Mutations at the interface of a nanobody and a bacterial phosphatase

The target is bacterial 3-deoxy-manno-octulosonate-8-phosphatase: MKTNSKNNQKHSLVLKNIQLIVYDFDGVMTDNKVIVREDGLESVVVNRSDGLAIEMIKSKGIKQIILSKEKNRVVEMRAKKLGISVIKGINNKKETLISYCKEENIQLNGVVYIGNDINDLEAMKMVGYPICPLDAYEEVREISKIILDVPGGNGVVRDFLKYIKIDCNQGDT

The starting nanobody, numbered sequentially rather than by an antibody scheme, is: QVQLQESGGGLVQPGGSLRLSCAASGSVSSIFRMGWYRQPPGKQREWVATIWSDGDIRYADSVKGRFAISRDNAKNTVYLQMNDLKPEDTAVYYCNAIDGTSGSWGQGTQVTVSS

Co-folded model of the target and the binder:
């Protein structure tokens, strides 16, 4: 079986009416690996290109948050650097997402959720645009509307940007 | 407010076919996803198939190639054509519709596959 990727280069698919983009942190913005120190402190690796992508999405007025089960400061510090909100240390991502959207008057059909693992499944089933990295867990890939071309930690937000229309008249290609 | 009414369940022999229907009424213009779930005896509800308002479709691996979901927009009805039915397909089948803030569920329809 062969595919002609040249014919599928510049996809015209653009997601419409996005009100919120929700990112899982581990396995999406990271490669899901952790450096664990003897003192119990943890470090992760994130991708620099996601920062530019998040800024470009922010310039279009689209709200972005990180939704994480992790309690440590790593996800908070990354969210601060990116200039977006984080909800961390949560037990149930679906319940948290629904409550957040209700409080912020956001319709679930306008939500993009980029997740990778089993704890994302129930939330992803409730949104307009369930999306996952290339290496997401099989069940997550099955229900995802879009499977991105890169694995977690390898520029997932940057890759997602191709589904968001960039301001035209800015000269950006 | 969206209301859902399933129909089409019943008893069928292995290898047989059934077509389930789910008619939506009420605030149907806000629906952006519809789908089918099932609850086998003694098990938790599991996902079967989803159809988005733009026509995209996803299936659970266990039903790919045997089940087909479709939508009739004029009737606000979603169908699940189930072919080559197996005993493990025995379940209560639920229709689900997702709108702007929450989801709605039907009452369920029993499908029993038994020789």
């Amino acid at each position: 079986m062969k595919t002609n990727s040249k014919n599928n280069q510049k996809h015209s698919l653009v997601l419409k009416n996005i009100q919120l983009i929700v990112y899982d942190f581990d396995g999406v913005m990271t490669d899901n690996k952790v450096i664990v120190r003897e003192d119990g402190l943890e470090s992760v690796v994130v991708n620099r290109s996601d920062g530019l992508a998040i800024e470009m999405i922010k310039s279009k007025g689209i709200k972005q948050i990180i939704l994480s089960k992790e309690k440590n400061r790593v996800v908070e510090m990354r969210a601060k650097k990116l200039g977006i909100s984080v909800i961390k240390g949560i037990n149930n991502k679906k319940e948290t997402l629904i409550s957040y959207c209700k409080e912020e008057n956001i319709q679930l059909n306008g939500v993009v959720y980029i997740g990778n693992d089993i704890n994302d499944l129930e939330a992803m089933k409730m949104v307009g645009y369930p999306i996952c990295p290339l290496d997401a867990y099989e069940e997550v890939r099955e229900i995802s509307k879009i499977i991105l071309d890169v694995p977690g930690g390898n520029g997932v937000v940057r890759d997602f940007l191709k589904y968001i229309k960039i301001d035209c008249n800015q000269g950006d290609t | 407010q969206v209301q859902l009414q399933e129909s089409g369940g019943g008893l069928v022999q292995p290898g047989g076919s059934l077509r389930l229907s789910c008619a939506a009424s009420g605030s149907v213009s806000s629906i952006f996803r519809m789908g089918w779930y099932r609850q086998p005896p003694g098990k938790q509800r599991e996902w079967v198939a989803t159809i988005w308002s733009d026509g995209d479709i996803r299936y659970a691996d266990s039903v790919k190639g045997r089940f087909a979901i479709s939508r009739d927009n004029a009737k606000n009805t979603v169908y699940l054509q189930m072919n080559d039915l197996k005993p493990e397909d025995t379940a209560v089948y639920y229709c689900n519709a997702i709108d702007g803030t929450s989801g709605s569920w039907g009452q369920g329809t029993q499908v029993t596959v038994s020789s």

All structures and binding changes described here are computed predictions, not observations.

The first variant is Arg58Glu/Gly100Gln. In the binder, Arg58 of CDR2 hydrogen-bonds to the backbone of target Ser144 and Lys145, and Gly100 of CDR3 pairs its backbone with that of target Leu108. Against the parent sequence, the variant loses on predicted affinity. No reliable pose emerges, so contacts cannot explain the loss.

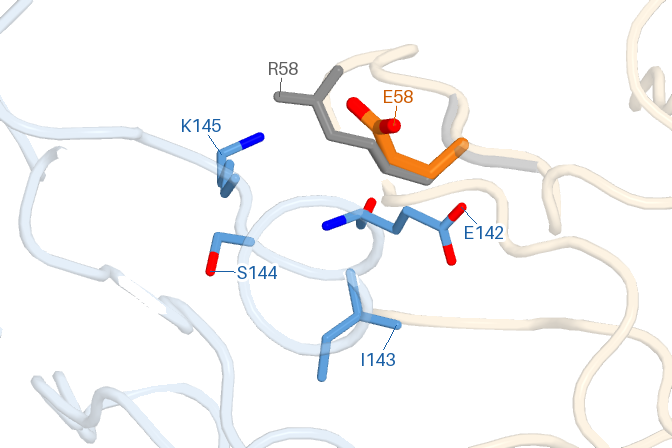
Arg58Glu laid onto the parent pose near target Ser144 and Lys145, with the old side chain gray, the new one orange and the target blue. In every panel, a dashed line is a polar contact in that particular model; some don't hold up in repeat predictions, and the text doesn't count them.

Asp54His/Asp56Arg replaces two CDR2 aspartates that form salt bridges with target Lys145. The prediction is much worse binding. The variant cannot be placed with confidence, but removing both acids and adding a positive charge beside a lysine is plausibly unfavorable.

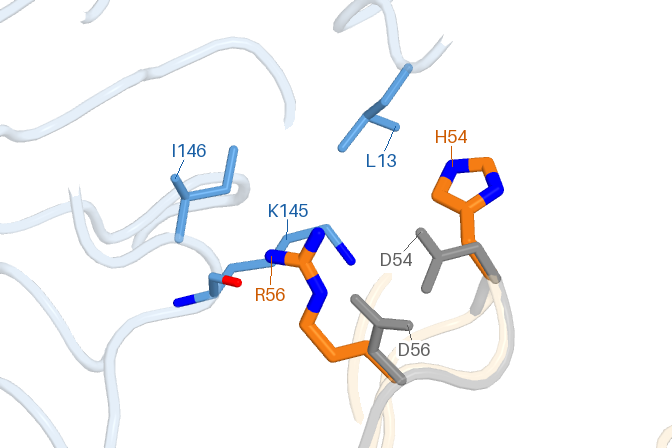
Asp54His/Asp56Arg laid onto the parent pose near target Lys145.

Arg33Phe/Asp99Leu changes CDR1 Arg33, which hydrogen-bonds to the target backbone at Met124, Lys125 and Val127, and CDR3 Asp99, which grazes target Leu108. The binder likely ranks far below the parent sequence. Its pose is uncertain, although a phenyl ring could not supply those hydrogen bonds.

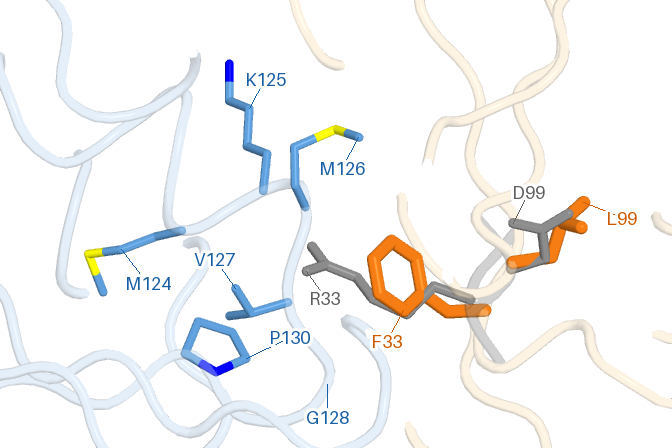
Arg33Phe/Asp99Leu laid onto the parent pose near target Met124, Lys125 and Val127.

Gly100Thr/Gly103Glu replaces two CDR3 glycines, the first bonded to target Leu108 and the second just reaching target Met126. The pair is expected to raise binding greatly, and the variant becomes the parent sequence. Thr100 keeps the backbone bond and rests against target Gln107, while Glu103 forms a salt bridge with target Lys94 and packs against Met126. Both may help by adding contacts where there was no side chain.

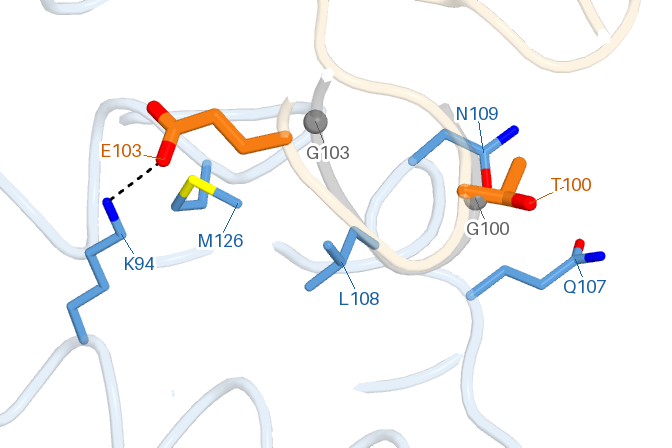
Gly100Thr/Gly103Glu with target Lys94, Gln107, Leu108 and Met126.

Arg33Trp/Arg58Lys alters both arginines that bond to the target backbone. Predicted binding deteriorates. Trp33 lies against target Lys125 and Ile143 without hydrogen bonds, while Lys58 bonds to the backbone of target Arg141, Glu142 and Ser144. The pose shifts and binder Phe32 loses most of its original contacts, perhaps to accommodate the bulky ring next door.

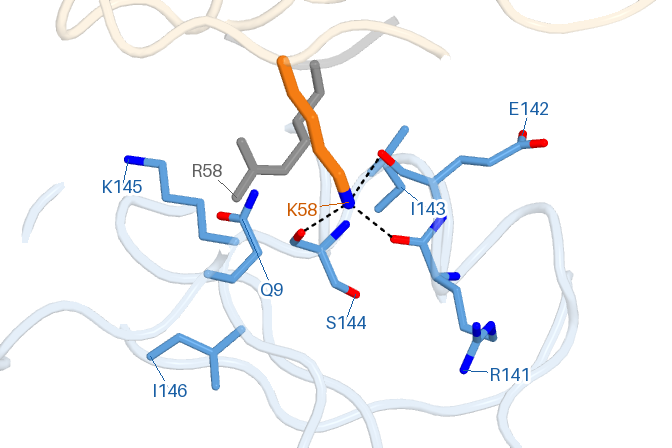
Arg58Lys with target Arg141, Glu142 and Ser144.

Phe32Arg/Thr100Asp removes a CDR1 ring seated on target Leu108, Asn109, Val127 and Gly128, along with the threonine beside target Gln107. The variant loses heavily on predicted affinity. In a shifted pose, Arg32 retains only Asn109 of those partners and bonds to the target Met126 backbone, while Asp100 loses the bond to Leu108. Charged groups seem poor substitutes on this patch.

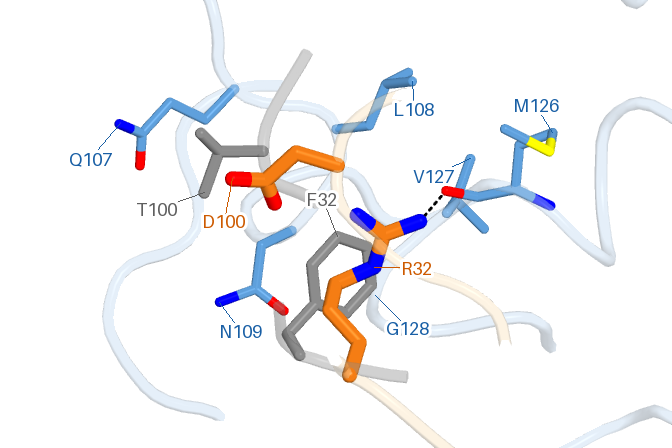
Phe32Arg/Thr100Asp with target Leu108, Asn109 and Met126.

Phe32Tyr/Tyr59Asn adds a hydroxyl to that ring and replaces a CDR2 tyrosine with no stable target contact. The computed verdict is far worse. Tyr32 exchanges target Leu108 for a bond to the Met126 backbone, Asn59 stays clear of the target, and binder Asp61 loses contact with target Glu142. The hydroxyl may unseat the ring, or Tyr59 may support the binder's local structure.

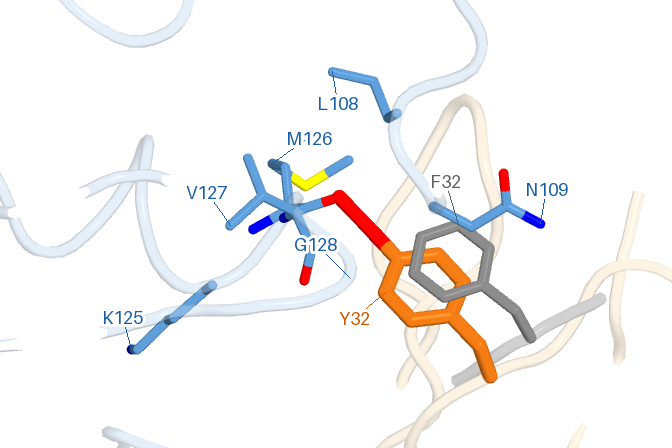
Phe32Tyr with target Leu108, Met126 and Val127.

Arg33Val/Asp56Leu replaces the arginine bonded to three target backbone positions and one partner of target Lys145. The binder likely ranks alongside the parent sequence, which is retained. Val33 makes no lasting contact, Leu56 lies against Lys145, and binder Trp52 loses its bond to target Gly128. Apparently Arg33 and Asp56 are dispensable, unless the leucine's packing offsets their loss.

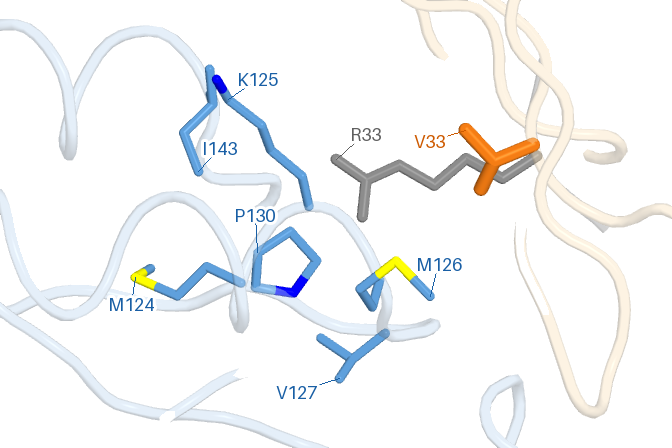
Arg33Val with target Met124, Lys125 and Val127.

Ile98Thr/Ser102Gly changes CDR3, where Ile98 rests on target Met126 and Ser102 brushes target Leu108 and Met126. The mutations are expected to lower binding sharply. Both positions keep their contacts, and only the packing of binder Asp61 on target Glu142 disappears, which explains little. A polar hydroxyl may suit the methionine poorly.

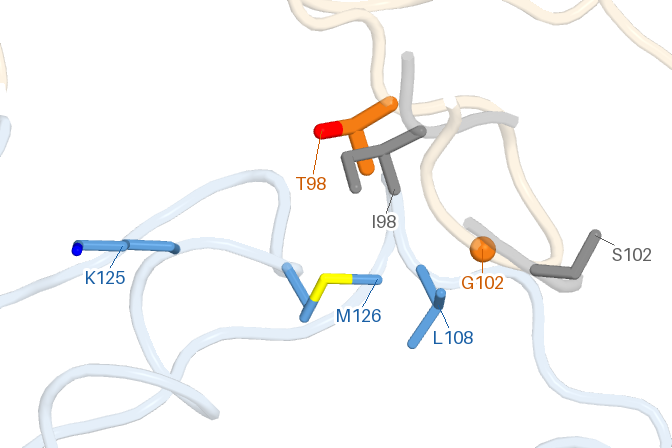
Ile98Thr/Ser102Gly with target Leu108 and Met126.

Arg58Asn/Ile98Val shortens the arginine bonded to target Ser144 and Lys145 and the isoleucine on target Met126. Predicted binding improves, and both mutations are carried forward. Asn58 bonds to the backbone of target Glu142 and Ser144, and Val98 keeps a nonpolar contact with Met126. A neutral amide may satisfy the backbone without placing positive charge near Lys145, though neither mutation is tested alone.

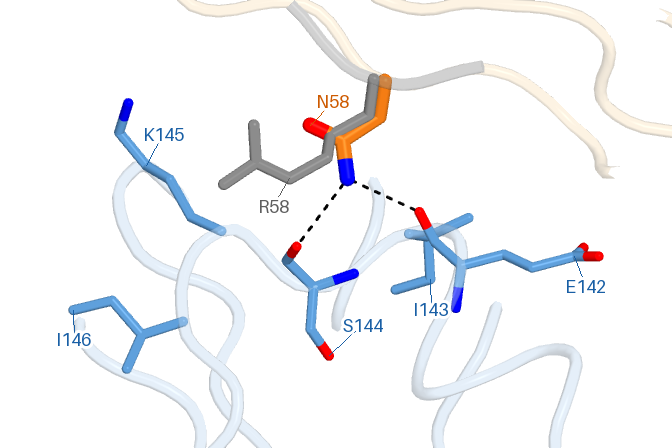
Arg58Asn with target Glu142, Ser144 and Lys145.

Tyr59Asn/Ser102Trp alters two peripheral residues, Tyr59 now grazing target Glu142 and Ser102 skimming target Leu108 and Met126. Against the parent sequence, it loses heavily on predicted affinity. Asn59 has no steady partner, and Trp102 reaches the target's own Ile98. These contacts do not explain the loss, but a second large drop involving Tyr59Asn suggests a structural role for the tyrosine.

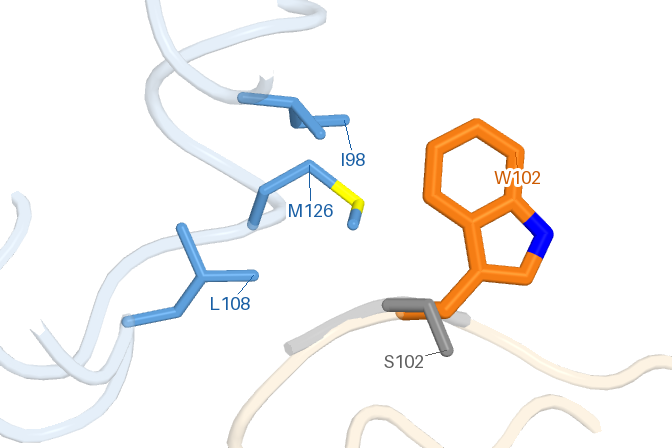
Ser102Trp with target Ile98, Leu108 and Met126.

Phe32Lys/Tyr59Glu puts charges in place of the ring spanning target Leu108 and Val127 and the tyrosine near target Glu142. The prediction is far worse binding. Lys32 bonds to the backbone of target Lys125 and Val127 but packs only against Val127, and Glu59 holds no contact. The pose shifts, costing binder Arg33 two backbone bonds and binder Tyr37 its contact with Lys125. The phenyl ring probably helps orient the binder.

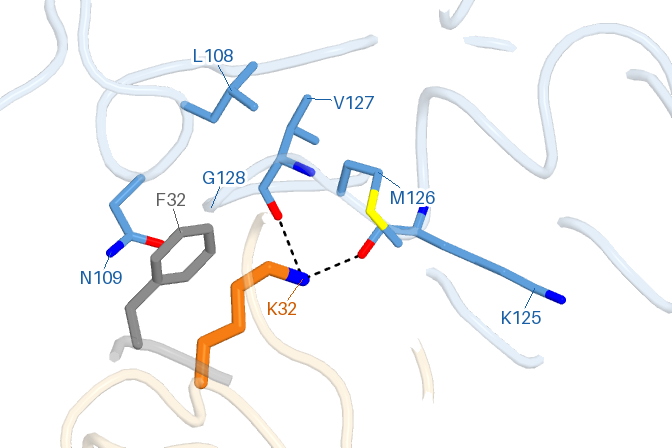
Phe32Lys with target Leu108, Lys125 and Val127.

Arg33Lys/Thr101Asn changes the arginine bonded to target Met124, Lys125 and Val127, and a CDR3 threonine that lightly touches target Ile98 and Leu108. The binder likely ranks above the parent sequence, which it replaces. Lys33 keeps the backbone bonds to Lys125 and Val127, and Asn101 remains peripheral. No added contact accounts for the gain, although the slimmer lysine may fit more easily.

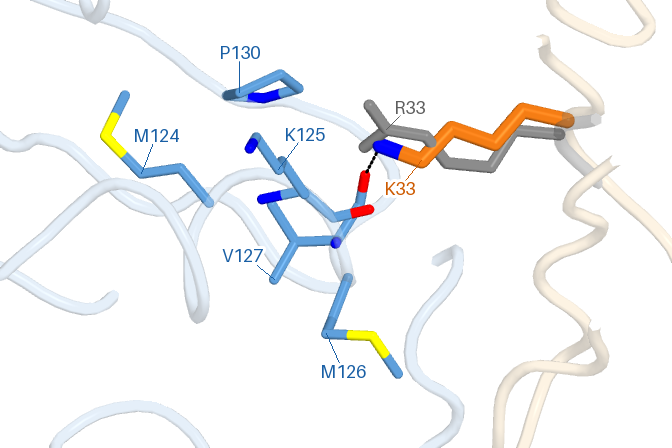
Arg33Lys with target Met124, Lys125 and Val127.

Asp99Thr/Ser102Gly alters two CDR3 residues that only just reach target Leu108, with Ser102 also near Met126. It is expected to leave binding intact, and the parent sequence stays. Both contacts remain marginal. This tolerance of Gly102 points to Ile98Thr as the likelier cause of the loss with Ile98Thr/Ser102Gly.

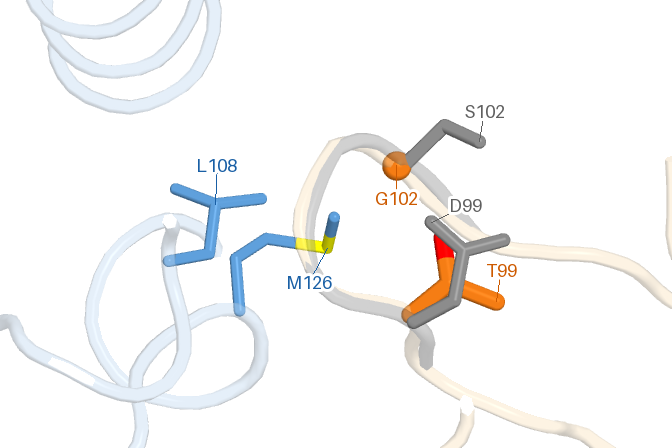
Asp99Thr/Ser102Gly with target Leu108 and Met126.

Phe32Leu/Val98Ile makes nonpolar exchanges at the ring on target Leu108, Asn109, Val127 and Gly128 and at the valine on target Met126. Predicted binding deteriorates greatly. The pose shifts: Leu32 loses Leu108 and Gly128, binder Ile98 moves to target Lys125, and binder Lys33 loses both backbone bonds. Since isoleucine suited the original pose, the missing ring is the more probable cause.

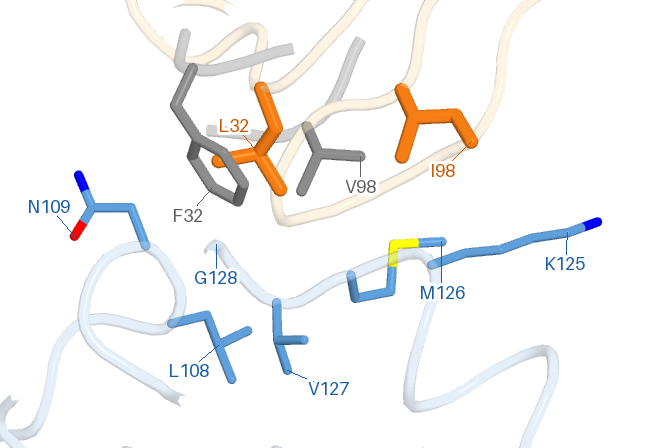
Phe32Leu/Val98Ile with target Leu108, Lys125, Met126 and Gly128.

Trp52Leu/Ser102Asn replaces the CDR2 tryptophan that bonds to the target Gly128 backbone and lies against Pro130 and Lys145, together with the serine near target Leu108 and Met126. The variant loses by a wide margin on predicted affinity. Leu52 merely grazes Gly128, and Asn102 stays peripheral. Leucine lacks both the indole's breadth and its hydrogen-bond donor, which probably explains the loss.

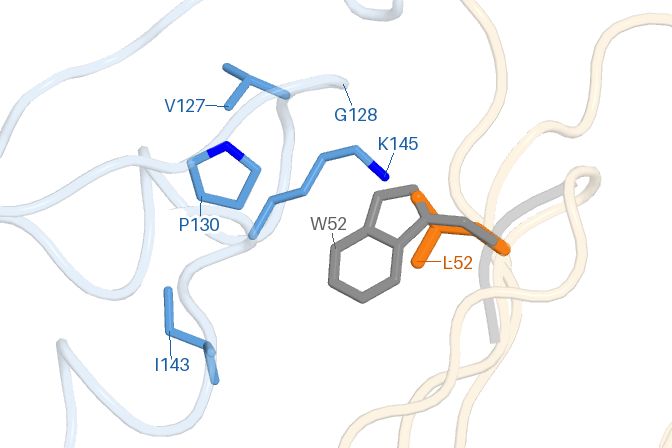
Trp52Leu with target Gly128, Pro130 and Lys145.

The best design, Arg33Lys/Arg58Asn/Ile98Val/Gly100Thr/Thr101Asn/Gly103Glu, has a confidently modelled interface and is predicted to bind far better than the starting nanobody: QVQLQESGGGLVQPGGSLRLSCAASGSVSSIFKMGWYRQPPGKQREWVATIWSDGDINYADSVKGRFAISRDNAKNTVYLQMNDLKPEDTAVYYCNAVDTNSESWGQGTQVTVSS

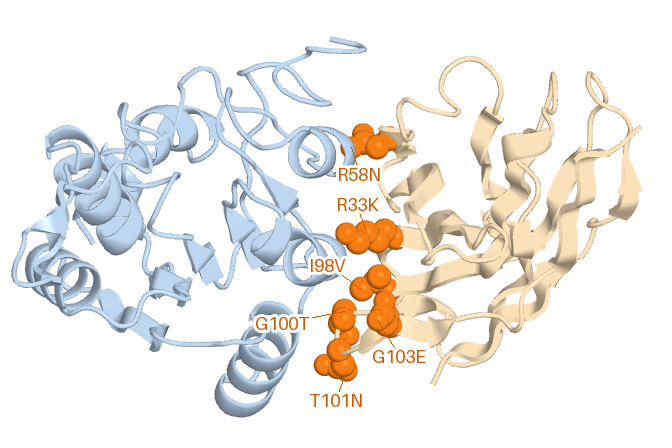
The final complex, with the target pale blue, the binder pale orange and the mutated side chains as orange spheres.

The predictions favor a binder anchored by two aromatic residues: Phe32 on target Leu108, Asn109, Val127 and Gly128, and Trp52 on target Gly128, Pro130 and Lys145. Around them, they favor hydrogen bonds to the target backbone from the side chains of Lys33 and Asn58 and the main chain of Thr100, and a small nonpolar residue at binder position 98 against target Met126. Acids suit the target's lysines, with binder Asp54 and the more replaceable Asp56 facing Lys145, and Glu103 facing Lys94. Framework Tyr37 adds packing on target Lys125, as does Trp47 on target Glu142 and Ile143.

Because the mutations come in pairs, individual preferences remain inferences. The predictions nonetheless argue against replacing either aromatic anchor or Tyr59, placing a ring at binder position 33 or a polar group at 98, and removing both acids beside target Lys145.